# A minibinder on the helix and strands of gamma-glutamylcyclotransferase

The surface covered by this 65-residue minibinder joined a helix, several strands and neighbouring loops of a gamma-glutamylcyclotransferase from Alphaproteobacteria. It offered hydrophobic side chains, accessible backbone groups and scattered charges. All structures and binding outcomes described here were computer predictions, not measurements.

Target sequence: MRVPLYFAYGSNMDASAMAARCPRSRLIGRGRLAGYRTILMASGFVSVAPDRRMSVHGVLWDVAVGDVAALDRYEDVARGLYAKKNFAILREPVGSVHALTYVGGRPDLGAAPRGYFDGVIAAARAQALPGDYIDYLSGLPSIHQSGRRP

Starting binder: SEEEIRRSFLSLLRWYLREAARHAREGSPEALRRAREALRLAEELTRKYRREVREWRRSGRGSRR

Predicted structure:
């Protein structure tokens, strides 16, 4: 019953993008990574940083074994843009599961395309993530790094 | 293809086994729990892989020709 789950907190919260990228994926539901906050890297891509007072909200996907390599390629694991981690994710309404999570590696690698972060916000809204969390995301610095620290 | 499924499986299996080894080297009770969890996930991954290969073969897409 425990299958590799994937916790998405960025662009892969978008169901259309995820269906294209991992066509055998299935949305399980909302989850959160406690003790971390969502940040923007210098590249403009999202990542997470430890913060005992906060949580990262996102969604859990059941990903076919055959699709994980495509997911690793999208996250550019080979060049170190993101690294795989195994995190305990708190599920709605109750329970905890271990899930693959991609955490930013080299913060200067790559450049997020125009509109990337607006897409993350839109996906968070579509997944009905908590309003105060979406407010937090909306306040993160722009691509140009207006002095806000990750 | 079945070869792509196998490659994806082996890549992720290797990653879980390396994580288990890393945690085991730390040796604390919490690290050993994390190592055991990584091994348990490797077992579940293997079962899911076997199901996916069977489904691929039954679909007729597994033709070698």
């Amino acid at each position: 019953m425990r299958v590799p789950l994937y916790f998405a907190y960025g662009s892969n919260m978008d169901a259309s993008a995820m269906a294209a990228r991992c066509p055998r994926s299935r949305l399980i539901g909302r989850g959160r990574l406690a003790g971390y906050r969502t940040i923007l890297m210098a590249s403009g891509f999202v990542s997470v940083a430890p913060d005992r007072r906060m949580s990262v909200h996102g969604v859990l996907w059941d990903v076919a074994v055959g699709d994980v390599a495509a997911l690793d390629r999208y996250e550019d694991v080979a060049r170190g843009l993101y690294a795989k981690k195994n995190f305990a994710i708190l599920r709605e309404p109750v329970g905890s599961v271990h899930a693959l999570t991609y955490v930013g590696g080299r913060p200067d690698l790559g450049a997020a395309p125009r509109g990337y972060f607006d897409g993350v916000i839109a996906a968070a809204r579509a997944q009905a993530l908590p309003g105060d969390y979406i407010d937090y995301l909306s306040g993160l610095p722009s691509i140009h790094q207006s002095g806000r620290r990750p | 293809s079945e070869e792509e499924i196998r490659r994806s499986f082996l890549s992720l299996l290797r990653w879980y086994l390396r994580e288990a080894a890393r945690h085991a080297r730390e040796g604390s009770p919490e690290a050993l729990r994390r190592a055991r969890e990584a091994l348990r996930l490797a077992e579940e991954l293997t079962r899911k892989y076997r199901r996916e290969v069977r489904e691929w073969r039954r679909s007729g897409r597994g033709s070698r020709r």

On the binder's first helix, S8 met the target's helix, L12 lay against target P4, V68, K84 and L100, and W15 rested on the strands. On its second, K48 and E52 engaged the target between D62 and G66. Each round made substitutions in the incumbent, the best design up to that point.

## The target's helix and adjoining loop

Round 1 substituted K to R at position 48, and predicted affinity rose relative to the starting design. Arginine kept lysine's salt bridge to target D62 and its contact with V65, while the hydrogen bond to the target's backbone moved from V63 to V3. The broad guanidinium group may have bridged carboxylate and backbone more comfortably. This variant became the incumbent.

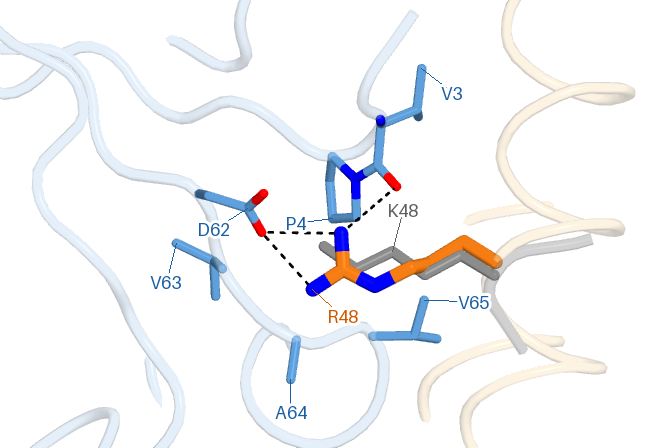
K to R at position 48, with the old side chain gray, the new one orange, and target residues including V3, D62, V63 and V65 blue. Only one of the repeated predictions is pictured each time, with dashes for its possible hydrogen bonds; some don't hold up in repeat predictions, and the text doesn't count them.

Round 2 combined S to D at position 8 with A to R at position 38, which probably left the binder holding more tightly, according to the prediction. Serine had hydrogen-bonded to the backbone of target V65 and A69; aspartate instead nestled against V65, G66 and A69. R38 reached target N86, where alanine had made no lasting contact. Binder R48 regained its bond to target V63, although binder I5, F9 and L12 lost some packing. Neither substitution could be credited alone, and both were carried forward with R48.

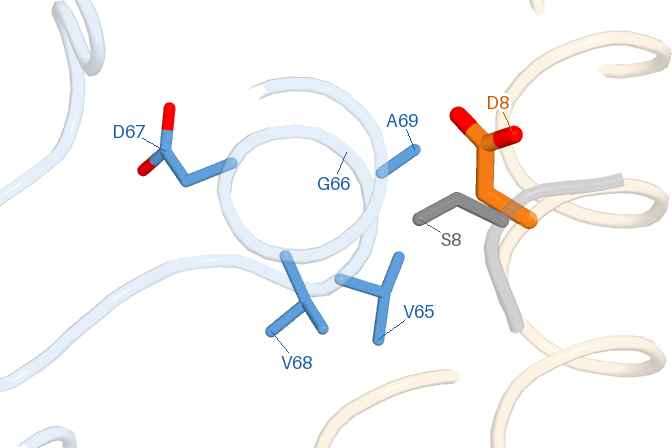
S to D at position 8, beside target V65, G66 and A69.

## The face of the strands

In round 3, the form with N in place of W at position 15 was predicted to perform far worse than the incumbent. Tryptophan had covered target K84, K85, N86 and L100, whereas asparagine only grazed K84. New contacts elsewhere, including a hydrogen bond from binder S11 to target K84, did not compensate. The broad indole presumably buried surface that a short amide could not.

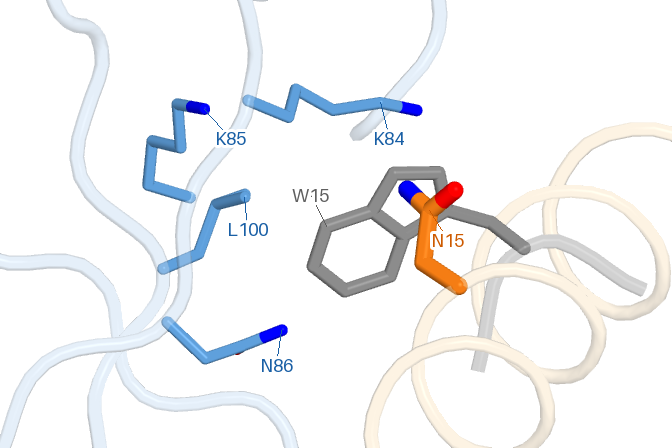
W to N at position 15, facing target K84, K85, N86 and L100.

Round 4 tried W to S at position 15, and the variant's computed affinity decreased sharply. It could not be placed reliably on the target, so its contacts were unknown. Both small polar replacements pointed to a need for bulk here, and W15 stayed.

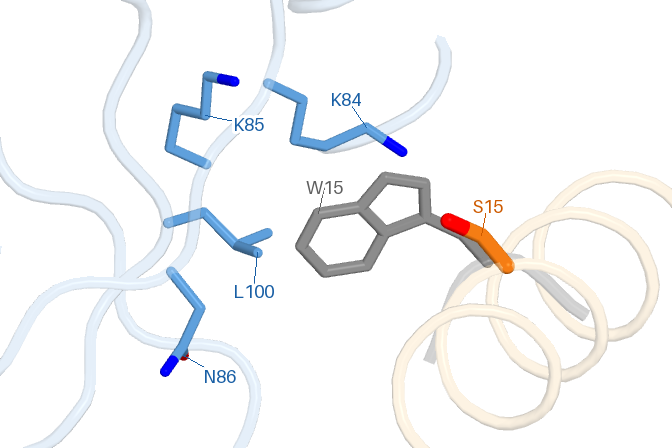
W to S at position 15, overlaid on the incumbent's pose beside target K84, K85, N86 and L100.

## From the target's helix to its N-terminal loop

Round 5 paired D to G at position 8 with L to G at position 41; as a result, expected affinity dropped greatly. D8's packing on the target's helix dwindled to glancing contact, and position 41, formerly against target H98, merely brushed V3. A new salt bridge from binder E4 to target R73 did not rescue the pair, which was discarded. Glycine removes packing surface and tends to destabilize helices, and either effect could have mattered at either site.

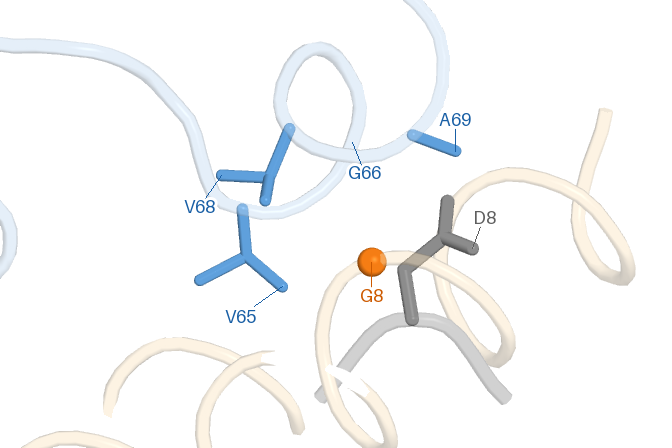
D to G at position 8, beside target V65, G66, V68 and A69.

Following Y to R at position 16 and E to D at position 55 in round 6, the binder was predicted to bind much more weakly. Either residue at position 16 only skimmed target V3, N86 and L100. At position 55, the shorter aspartate lost glutamate's salt bridge to target R24. That loss was a plausible cause, but so was a new charge near hydrophobic residues. Neither substitution was kept.

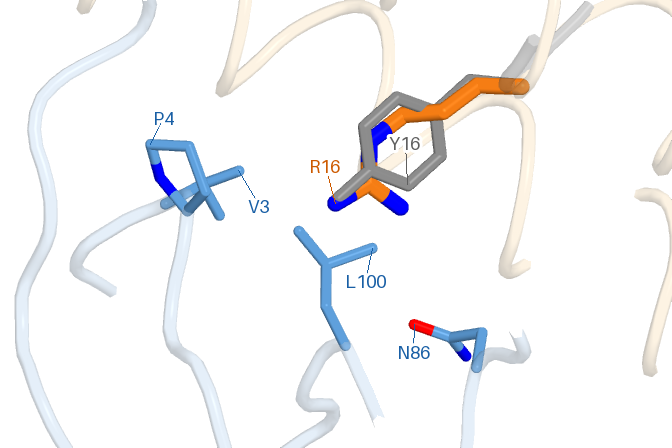
Y to R at position 16, near target V3, P4, N86 and L100.

For round 7's variant, L to F at position 45, modelled affinity fell far below the incumbent's. Phenylalanine retained leucine's contacts with target V3 and P4 and added V65, so the contacts did not explain the decline. Perhaps the rigid ring fitted poorly. Leucine remained.

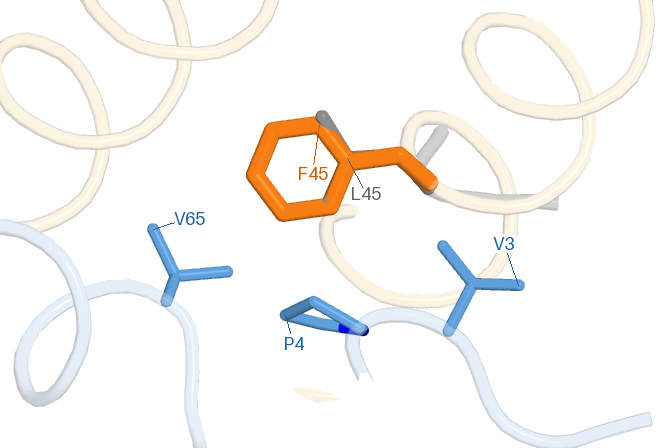
L to F at position 45, against target V3, P4 and V65.

Round 8, L to M at position 41, probably left predicted binding about as tight as before. Methionine preserved leucine's contact with target H98 and extended to V3 and N86, while binder Y16 settled against V3. The wider contact brought no evident gain, and the incumbent stood.

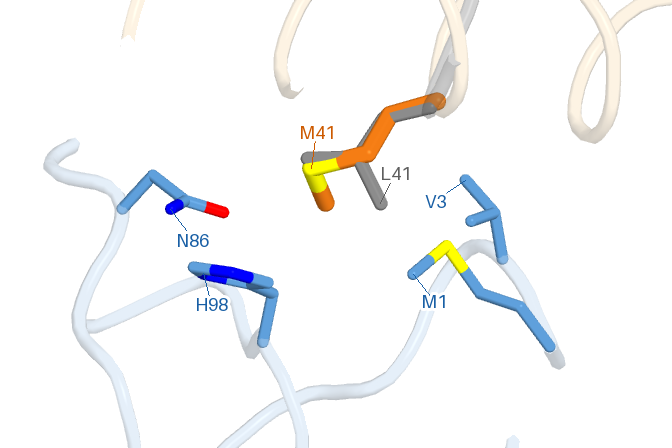
L to M at position 41, among target M1, V3, N86 and H98.

Round 9 joined F to Y at position 9 with L to F at position 41, and this form performed worse than the incumbent in the prediction. Position 9 stayed at the fringe of target V65. F41 touched target M1, V3 and N86 as well as H98, so lost packing offered no explanation. The cost could not be assigned to either substitution, and both were dropped.

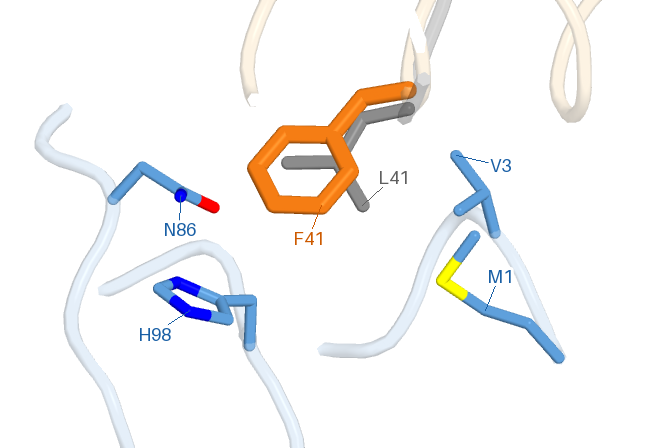
L to F at position 41, among target M1, V3, N86 and H98.

## The charged patch around target R24 and D62

Round 10 substituted E to G at position 52, and the variant's predicted affinity decreased steeply. Glutamate had lain against target R24, A64 and V65, forming a salt bridge with R24 and a hydrogen bond to the V65 backbone. Glycine maintained none of these. The carboxylate apparently served both charge pairing and backbone recognition, and E52 was retained.

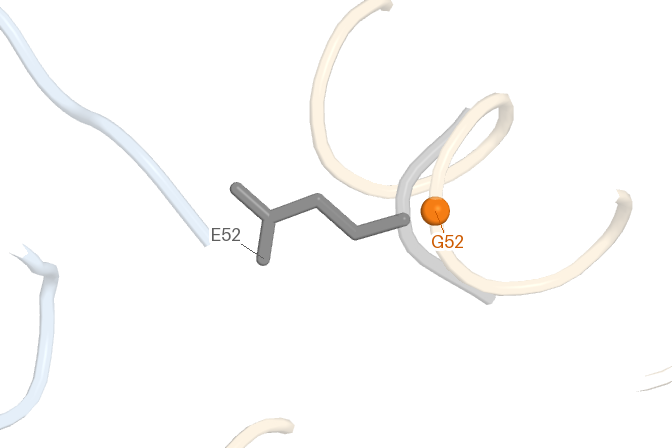
E to G at position 52, with the old binder overlaid on the new pose and no target residue near enough to draw.

Round 11 brought R to Y at position 48 and E to I at position 52, and computed affinity consequently decreased by a wide margin. No dependable bound arrangement emerged. The uncharged replacements could not reproduce the salt bridges to target D62 and R24, a likely reason, though their separate costs were unknown. The incumbent was unchanged.

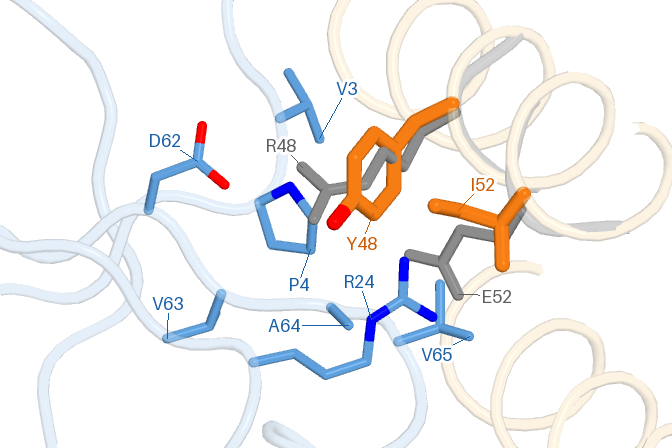
R to Y at position 48 and E to I at position 52, overlaid on the incumbent's pose near target R24, D62, V63 and V65.

After L to P at position 12 and R to A at position 48 in round 12, the binder was expected to bind far more weakly. Its placement was uncertain. L12 had fitted against target P4 and V68, and proline may have distorted the first helix; alanine lacked the groups with which R48 held target D62 and the V63 backbone. Either could have sufficed, and the pair was set aside.

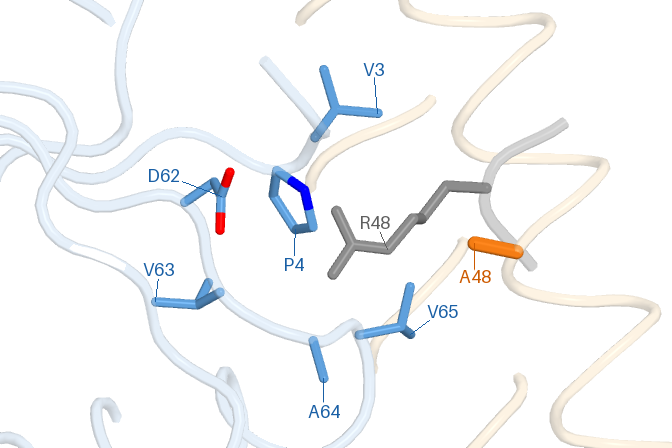
R to A at position 48, near target P4, D62 and V63.

## The flanks at target H98 and A69

With E to Q at position 37 in round 13, predicted affinity stayed roughly level with the incumbent's. Glutamate had scarcely reached target H98, whereas glutamine leaned on it. Neither the charge nor the closer contact seemed to matter much, and E37 remained.

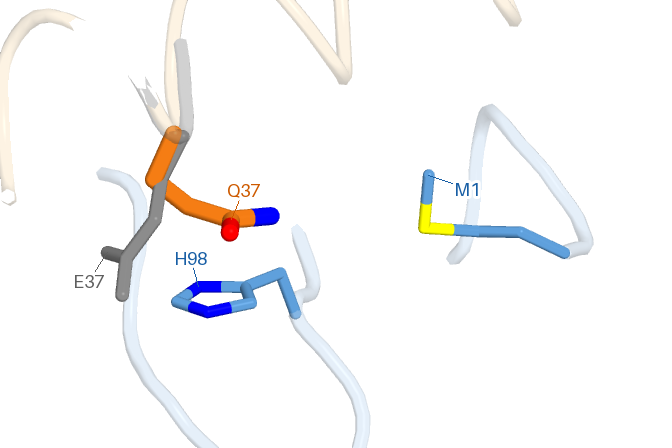
E to Q at position 37, near target M1 and H98.

Round 14 combined D to Y at position 8 with L to M at position 45, probably leaving the binder much less tightly bound, as modelled. Tyrosine kept contact with target A69 but lost V65 and G66. Methionine, like phenylalanine earlier, added target V65 to V3 and P4. Poor fit at either position was possible, and neither substitution was adopted.

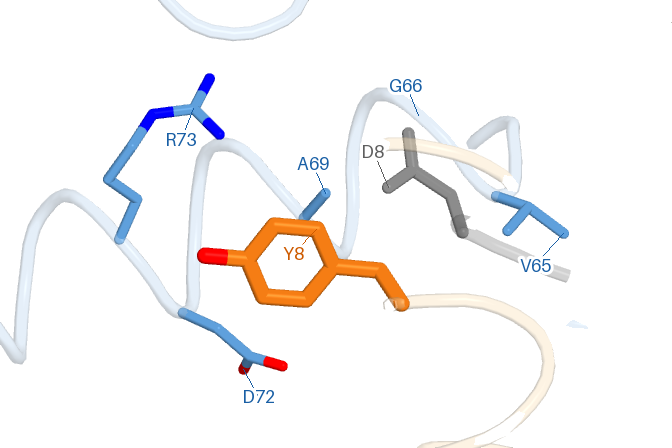
D to Y at position 8, beside target V65, G66, A69 and R73.

In round 15, the form carrying D to I at position 8 was computed to perform far worse than the incumbent. Isoleucine touched target V65, V68 and A69, giving up G66. Meanwhile binder L12 lost target V68, and binder R38 lost N86, although binder E4 gained a salt bridge to R73. The branched hydrophobic side chain may have shifted how the binder sat. D8 stayed.

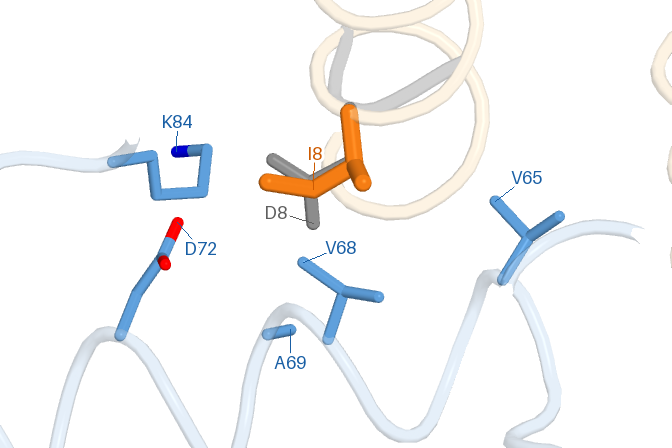
D to I at position 8, with the old binder overlaid on the new pose near target V65, V68 and A69.

Round 16 paired L to R at position 41 with E to H at position 44; as a result, predicted affinity decreased. Arginine kept the contact with target H98 and added a hydrogen bond to it, while histidine, like glutamate, lay against target M1 and V3. These contacts left the decline unexplained, and the pair was rejected.

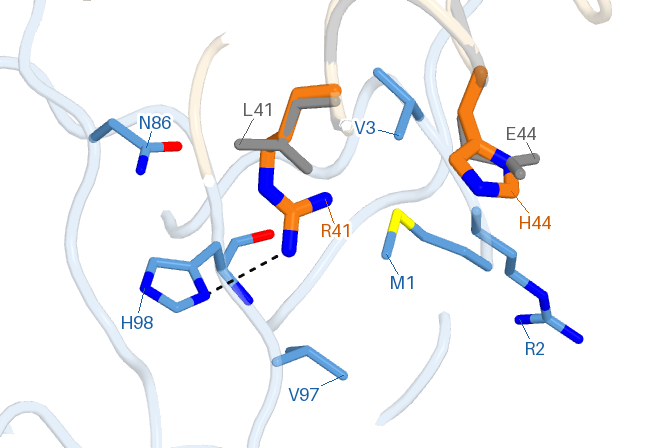
L to R at position 41 and E to H at position 44, near target M1, V3, N86 and H98.

## The whole interface

The best design came from round 2 and was predicted to bind far better than the start. It carried S to D at position 8, A to R at position 38 and K to R at position 48.

Final binder: SEEEIRRDFLSLLRWYLREAARHAREGSPEALRRARERLRLAEELTRRYRREVREWRRSGRGSRR

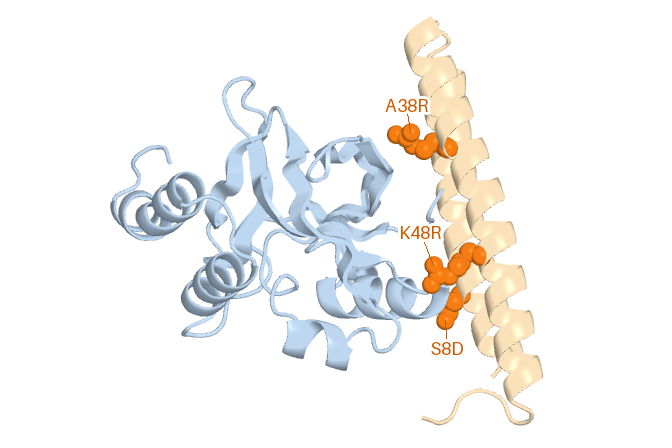
The final complex, with the target pale blue, the binder pale orange and the substituted side chains D8, R38 and R48 as orange spheres.

The predictions favored a hydrophobic core bordered by well-placed charges. In the core, the binder's large aromatic W15 covered the target's strands, while L12 and L45 flanked target P4. At the border, arginine was preferred to lysine at position 48, opposite target D62, and glutamate at position 52 engaged target R24 and the V65 backbone. Small, polar aspartate suited position 8 far better than isoleucine did. Support for binder L12, R38 and E55 came only from paired substitutions.

Methionine at position 41 and glutamine at position 37 were tolerated without gain. The predictions disfavored small polar residues at position 15, phenylalanine at position 45 and removal of the salt bridges to target R24 and D62. Added contact alone was no reliable guide to tighter predicted binding.